An isoleucine in a loop of the target, an Ig-like domain of zebrafish Protogenin A, is where several side chains of the starting nanobody meet.

Target sequence: STFTQQPASIIVMEGSVARFTCKITATPPPIITWEFNRVTLPLATERITVLPSGVLQIQGVEQRDAGSYRCVAANIVSRRRSTEATLT

Starting nanobody: QVQLVESGGGLVQAGGSLRLSCAASGSISNIYDMGWYRQAPGKQRELVAAIAYNGATAYGDFVKGRFTISRGNAKNTVYLQMNSLSVEDTAVYYCAALALTSTGIPYTYWGQGTQVTVSS

Here is the predicted structure of the unmutated complex.
């Protein structure tokens, strides 16, 4: 299993929507979760959601959301972490 | 927080069949993948078969169509039908389940294993 798409760093305006994407080929298909500054993010809050596709979506971006994001892909065979991407 | 109990192992003649079962209990609402690994003495543990929540399956190369993994309707039980067994299949077979912990971290839980012995 290897990442076919790493998350990319982004610059977004406060109040807008930020999205991070990662893609990985694995069998069985993996669960995608995300880390912010190396701490696991919940699957959903009011503003922050991991979509079914695995995309991390942050609505109404605030200054406190600035930092480092990476995805974690896990299935019963393996666990992989992406490279880190920043939100500025 | 997830307990896995295997059953169905035992002694079987080469060319024979066995069906393994594994039941999960405890915090089972967040189980995604289930599967089977095996380990023979002096060998590394290797994947036998895995089944995802959506039904997608994966098999170890050595299976060569002889084994079939299936999952119960409630998704907390997994079965392994093992046909055309040979002495090389002798091992301890472990049930495994991928689930989220209470803090949302993917974690693999393991059963205690069931012995399969294939005699010639």
């Amino acid at each position: 299993s290897t990442f076919t798409q790493q998350p990319a760093s982004i610059i977004v305006m406060e109040g807008s929507v930020a999205r991070f994407t990662c893609k990985i080929t694995a069998t069985p298909p993996p669960i995608i979760t995300w880390e912010f500054n190396r701490v696991t993010l919940p699957l959903a809050t009011e503003r922050i959601t991991v979509l079914p596709s695995g995309v991390l979506q942050i609505q109404g971006v605030e200054q406190r959301d600035a930092g480092s994001y990476r995805c974690v892909a896990a299935n019963i065979v393996s666990r992989r972490r992406s490279t880190e991407a920043t939100l500025t | 927080q997830v307990q896995l109990v295997e059953s169905g192992g035992g002694l079987v003649q080469a060319g024979g069949s066995l069906r393994l079962s594994c039941a999960a209990s405890g915090s089972i609402s967040n189980i995604y993948d289930m599967g089977w690994y095996r380990q023979a003495p002096g060998k590394q543990r290797e994947l036998v078969a895995a089944i995802a929540y959506n039904g997608a399956t994966a098999y170890g190369d050595f299976v060569k169509g002889r084994f079939t993994i299936s999952r119960g309707n409630a998704k907390n039980t997994v079965y392994l039908q093992m046909n055309s067994l040979s002495v090389e299949d002798t091992a301890v077979y472990y049930c495994a389940a991928l689930a989220l912990t209470s803090t949302g971290i993917p974690y693999t839980y393991w059963g205690q294993g069931t012995q399969v012995t294939v005699s010639s």

That isoleucine is target I76. Binder D33 and Y37 hydrogen-bond to its backbone, while binder A96 and L98 rest against it. Numbering runs sequentially along each chain, not by an antibody scheme. Each trial makes substitutions in the parent, the best binder so far. All structures and binding outcomes here are computed, not measured.

## Trial 1: position 106

Which binds the target more strongly, P106→Q or the parent? Neither; they look equivalent in the prediction. This CDR3 proline lies against target A74 and hydrogen-bonds through its backbone to target R79. Glutamine keeps the A74 contact and bonds to target T33, R79 and the V72 backbone. Those bonds may only repay the cost of taking a polar group out of water. The parent stays.

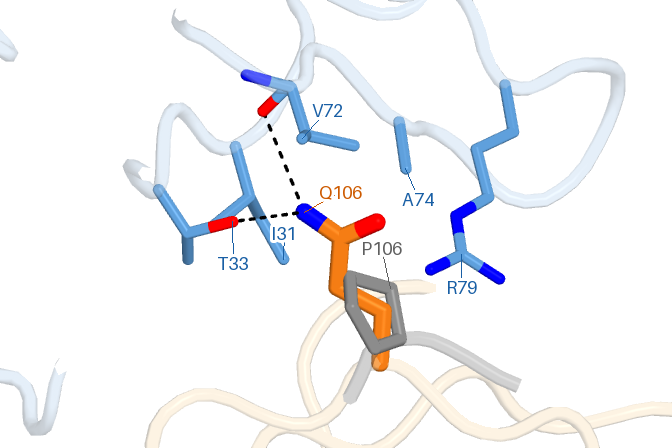
P106→Q, with the old side chain gray, the new one orange, and target T33, V72, A74 and R79 blue. Dashes in these pictures mark polar contacts in a single prediction; a bond that most other predictions lack is treated as absent in the text.

## Trial 2: position 58

Might A58→V be expected to bind more poorly? No; it should bind better. In CDR2, alanine meets target T27, whereas valine meets target P28, which binder A50 stops touching. The branched hydrocarbon plausibly makes a better partner for a proline ring. V58 is carried forward.

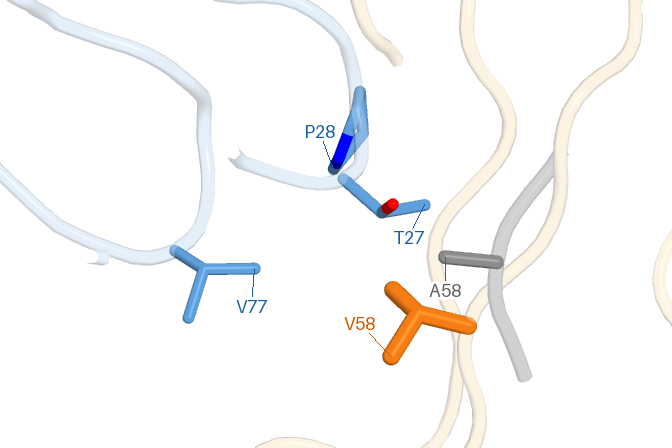
A58→V beside target T27, P28 and V77.

## Trial 3: positions 33 and 105

Is the nanobody a worse binder after D33→S/I105→V? Yes, it is predicted to bind worse. D33 in CDR1 touches target P28 and I76 and bonds to the I76 backbone, but the shorter serine hardly reaches I76. Binder A52 also loses P28. In CDR3, valine keeps isoleucine's contact with target T40. The contacts point toward position 33, though neither substitution is isolated. Both are dropped.

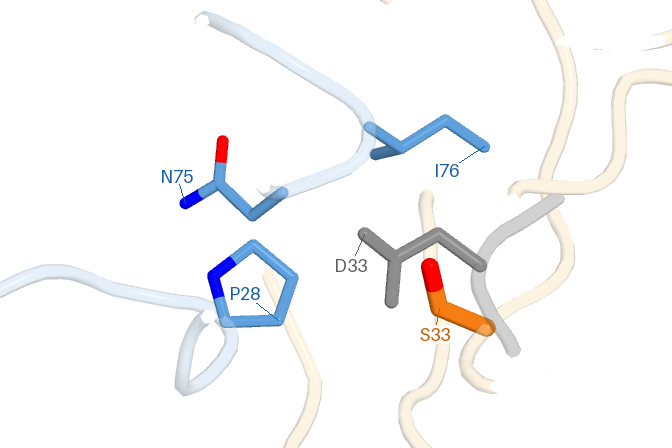
D33→S near target P28, N75 and I76.

## Trial 4: position 100

Is L100→F harmful or helpful? Harmful, according to the prediction. This CDR3 leucine rests on target I31. Phenylalanine keeps I31 and adds target T33, while binder V58 picks up target T27. These gains do not explain the decline, and leucine stays.

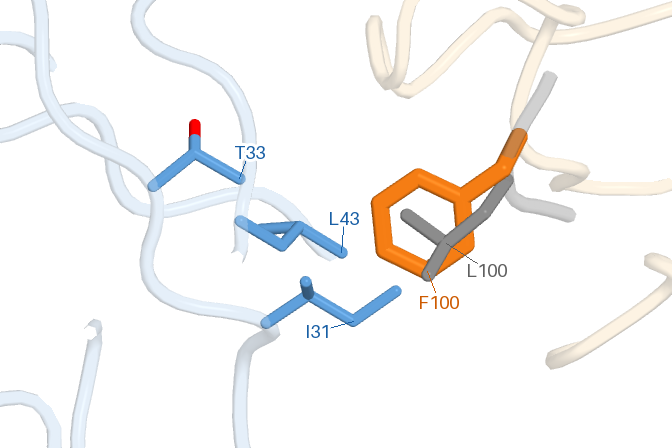
L100→F with target I31, T33 and L43.

## Trial 5: position 52

How does A52→W rank against the parent? The two look equivalent in predicted binding. Alanine in CDR2 touches only target P28, while tryptophan also spreads over target N75, I76 and V77. Binder Y53 gains a bond to the target P29 backbone, and binder D33 loses P28. There seems to be room for a large ring but no net reward, so alanine remains.

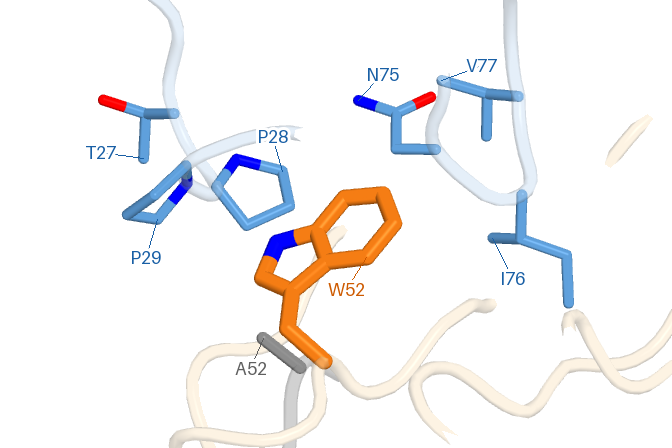
A52→W among target P28, N75, I76 and V77.

## Trial 6: positions 104 and 107

Might G104→W/Y107→D bind the target more poorly? No; better binding is expected. Glycine only brushes target T33, whereas tryptophan lies against target P42 and A44, and its backbone hydrogen-bonds to that of target L43. Position 107 scarcely meets target R79 before or after.

Elsewhere, binder L47, V58 and L100 gain target V77, T27 and L43, respectively, while binder L98 loses target I31 and I76, and binder P106 loses target A74. CDR3's new hold on the L43 loop is a plausible reason for the gain, although the substitutions arrive together. Both enter the parent.

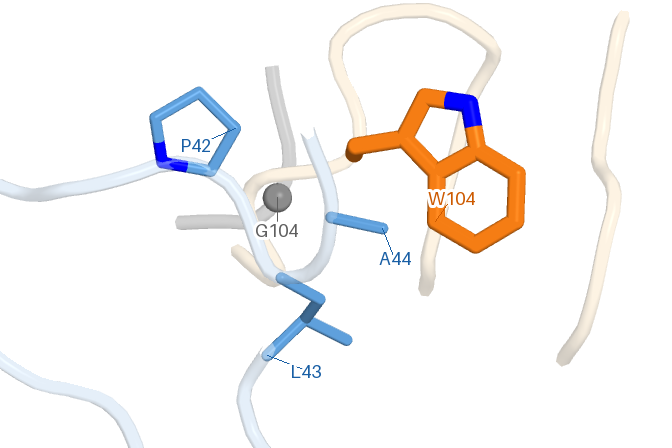
G104→W beside target P42, L43 and A44.

## Trial 7: positions 33, 103 and 104

Does D33→Y/T103→S/W104→G make a worse binder than the parent? Yes, its predicted binding is far worse. No reliable bound structure emerges, so the new contacts are unknown. The variant replaces the aspartate bonded to target I76 and the tryptophan at target P42 and A44, along with a threonine that only skims P42. Disturbing both patches may be too much. The parent stands.

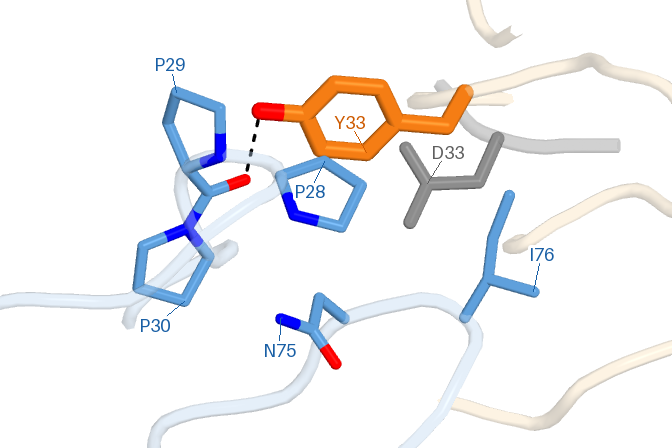
D33→Y with target P28, P29, N75 and I76.

## Trial 8: positions 98 and 105

Does L98→D/I105→V harm or help? It harms predicted binding greatly, and the variant cannot be placed on the target with confidence. In the parent, L98 touches target N75, and I105 touches target T40 and P42. A charge near the target's nonpolar I31 and I76 could be costly to bury, but valine may share the blame. Neither is kept.

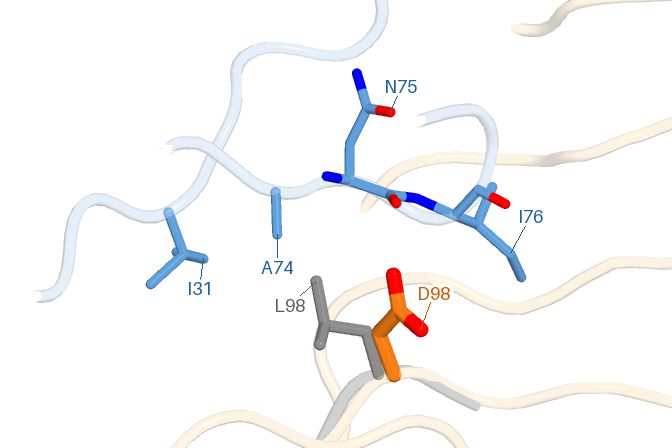
L98→D near target I31, N75 and I76.

## Trial 9: positions 54 and 105

Which holds the target more strongly, N54→I/I105→V or the parent? The parent is predicted to, and it stays. Either residue at CDR2 position 54 merely grazes target P29. Valine at 105 keeps target T40 but trades P42 for T33. Binder W104 loses its backbone bond to target L43, and binder V58 loses target P28. Shortening residue 105 may unsettle CDR3, though its effect is not isolated.

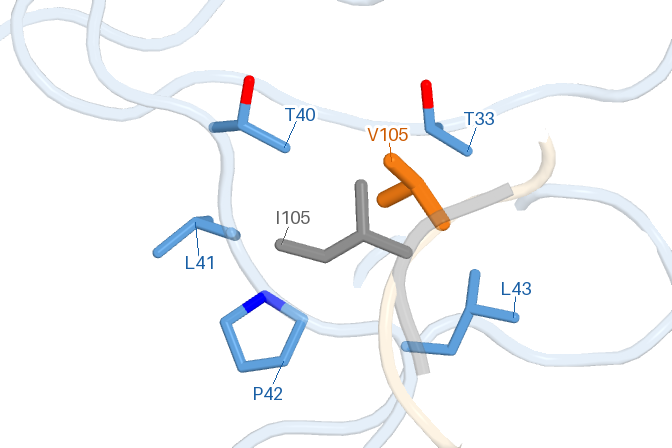
I105→V with target T33, T40 and P42.

## Trial 10: positions 32, 97 and 107

Should Y32→H/A97→M/D107→I be expected to bind more poorly? Yes, far poorer binding is expected. Histidine keeps tyrosine's contact with target I31, adds target P30 and bonds to the target P29 backbone. Residue 97 remains at the fringe of target I76, and residue 107 loses its faint contact with target R79. Binder L100 and W104 both let go of target L43, which may contribute, but no single substitution can be blamed. All are discarded.

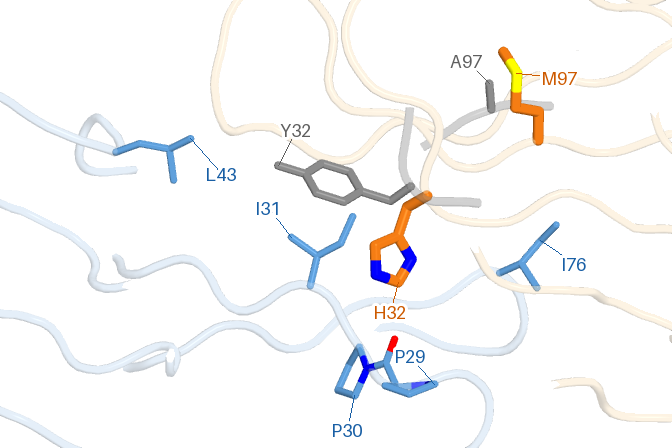
Y32→H/A97→M with target P29, P30, I31 and I76.

## Trial 11: positions 33, 34 and 98

Is binding worse after D33→I/M34→W/L98→W? Yes, it is computed to be far worse, with no dependable complex to inspect. Isoleucine's side chain cannot replace aspartate's hydrogen bond to target I76. Bulky rings also replace M34, which hardly meets I76, and L98, which touches target N75. Lost bonding and crowding are both possible causes. The parent is retained.

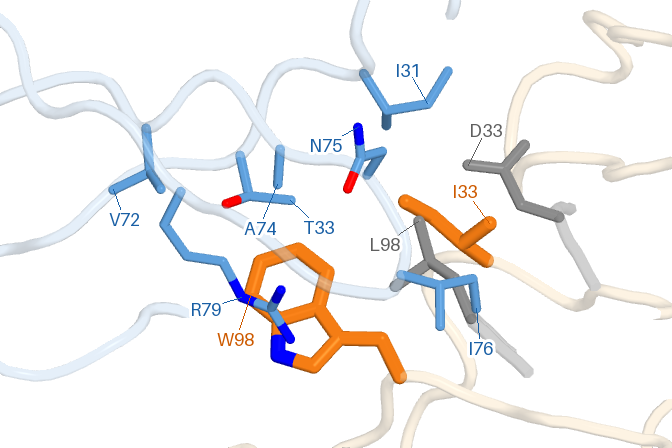
L98→W/D33→I near target I31, A74, N75 and I76.

## Trial 12: positions 104 to 106

Is W104→G/I105→P/P106→T harmful or helpful? Apparently harmful to modelled binding. The nanobody shifts on the target, and glycine gives up tryptophan's contacts with target P42 and A44. Residue 105 moves from target T40 and P42 to I31, T33 and A74. Residue 106 exchanges target T33 and L43 for a backbone bond to R79. Binder S102 takes over the backbone bond to L43, seemingly without making up for the losses. The parent stays.

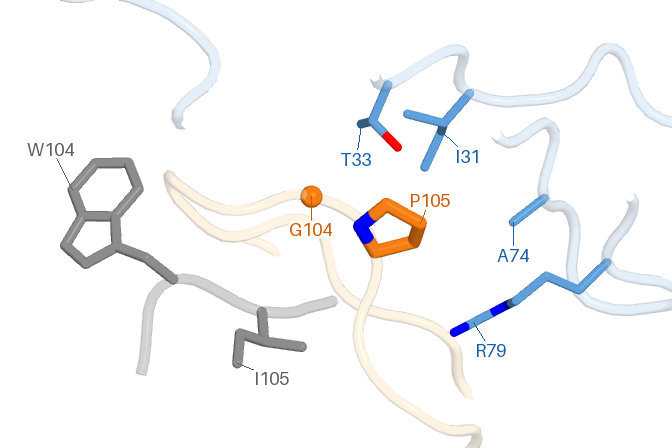
I105→P/W104→G with target I31, T33, A74 and R79, the old binder laid onto the new pose.

## Trial 13: position 104

How does W104→G alone rank against the parent? The parent binds more strongly in the prediction. Glycine loses target P42 and A44 and the backbone bond to L43, leaving a glancing contact with target T33. Binder L98 regains target I31 and I76, but binder L100 loses L43. This isolates a benefit of tryptophan in this parent, so it is kept.

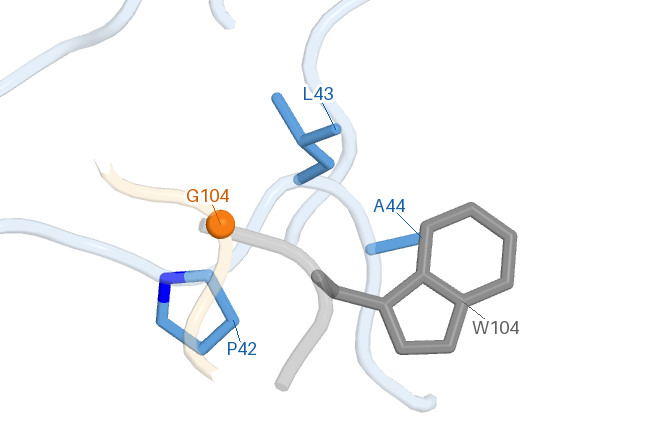
W104→G beside target P42, L43 and A44.

## Trial 14: position 106

Might P106→I bind more poorly? Yes, poorer binding is expected. Isoleucine keeps proline's contacts with target T33 and L43 and adds I31, while binder D107 forms a salt bridge with target R79. The contacts leave the result unexplained; perhaps proline's rigidity helps shape this version of CDR3. The parent is unchanged.

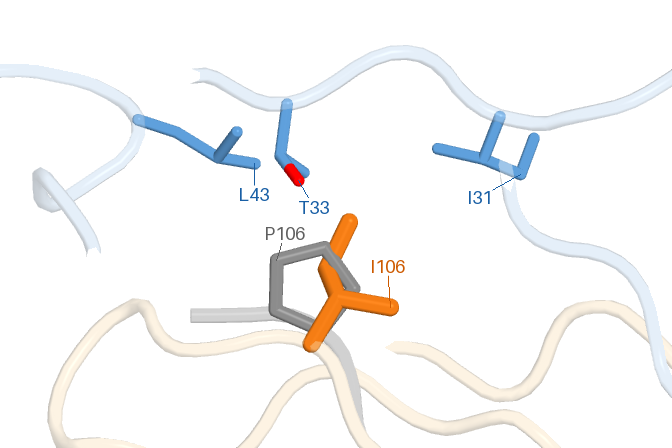
P106→I with target I31, T33 and L43.

## Trial 15: positions 58, 98 and 106

Is V58→S/L98→V/P106→I a worse binder than the parent? Yes, it is predicted to be far worse. Serine at 58 gives up target T27 and P28 and only brushes V77. Residue 98 moves from target N75 to I76, and residue 106 still meets target T33 and L43. Although binder Y53 gains target P29 and I31, the smaller side chains at 58 and 98 may add to the penalty seen with I106 alone. None is adopted.

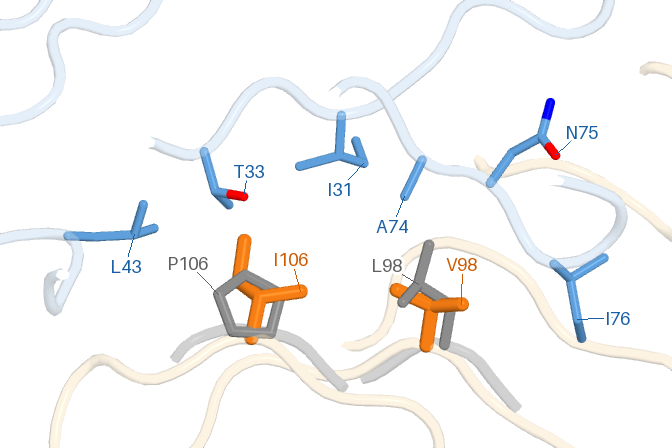
P106→I/L98→V near target T33, L43, N75 and I76.

## Trial 16: positions 50 and 98

Does A50→Y/L98→I hurt or help? Neither, as far as the prediction shows. Alanine in CDR2 scarcely reaches target I76, whereas tyrosine covers I76 and V77 and hydrogen-bonds to target N75. Isoleucine at 98 keeps N75 and adds target I31 and I76. Binder Y53 gains contacts along target P29 to I31, while binder V58 loses target T27. The broader contact brings no evident advantage, and the parent stays.

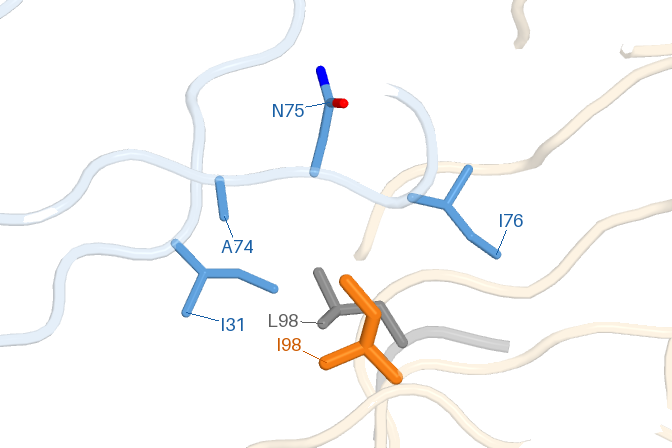
L98→I among target I31, N75 and I76.

## Trial 17: positions 32 and 106

Which binds more strongly, Y32→K/P106→I or the parent? The prediction favors the parent, which is retained. Lysine touches target I31, as tyrosine does. Residue 106 leaves target L43, keeps T33, and adds I31, A74 and a backbone bond to R79. Binder W104 now touches L43 without its backbone bond, and binder I105 loses target T40. Since P106→I is unfavorable alone, lysine's part is unclear.

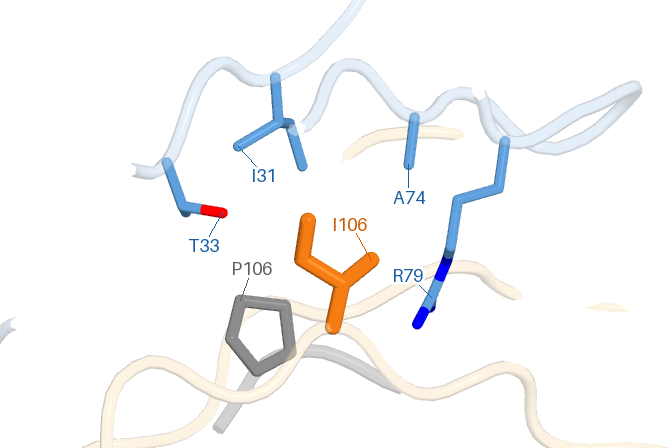
P106→I with target I31, T33, A74 and R79, the old binder laid onto the new pose.

## Trial 18: positions 101, 104 and 106

Might T101→Y/W104→G/P106→I be expected to bind more poorly? No; it should bind better. Tyrosine lightly touches target L43, where threonine has no lasting contact. Glycine surrenders tryptophan's hold on target P42 and A44, and the backbone bond to L43 passes to binder S102. Isoleucine keeps target T33 and trades L43 for A74, while binder L98 and L100 both gain target I31.

W104→G and P106→I each lower predicted binding alone, so their effects depend on their neighbors. CDR3 may settle differently when they come together with Y101, but tyrosine's own share is unknown. All three are carried forward.

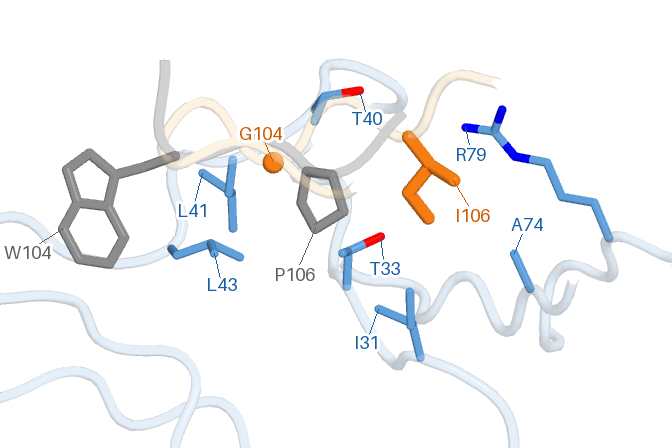
P106→I/W104→G with target I31, T33, L43 and A74.

## What the target asks of a binder

The best design overall carries A58→V/T101→Y/P106→I/Y107→D and is predicted to bind far better than the start, with a confidently modelled interface.

Its sequence: QVQLVESGGGLVQAGGSLRLSCAASGSISNIYDMGWYRQAPGKQRELVAAIAYNGATVYGDFVKGRFTISRGNAKNTVYLQMNSLSVEDTAVYYCAALALYSTGIIDTYWGQGTQVTVSS

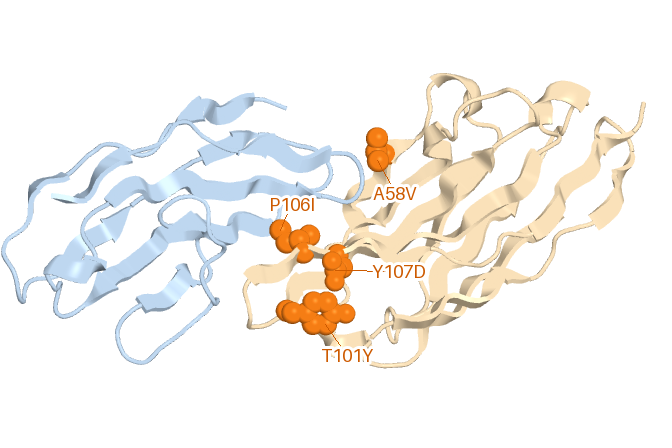
The final complex, with the target pale blue, the binder pale orange and side chains that differ from the start as orange spheres.

Around target I76, the predictions favor keeping binder D33 and Y37 as hydrogen-bond partners for its backbone, with leucine or possibly isoleucine at 98. Y37 is never varied, and 33 and 98 change only alongside other positions, so these preferences are inferred. Single substitutions give firmer support to valine over alanine at 58, against target P28, and leucine over phenylalanine at 100, near target I31.

In CDR3, the favored designs make a backbone bond to target L43 and keep binder I105 against target T40. They do so with W104 and P106 or, better, with Y101, G104 and I106, where S102 supplies the bond and I106 covers target T33 and A74.

The predictions discourage combinations that replace D33, shorten I105, put serine at 58, or make residue 98 charged, smaller or much bulkier. Large rings at 50 and 52 appear tolerated, but their extra contacts bring no predicted gain.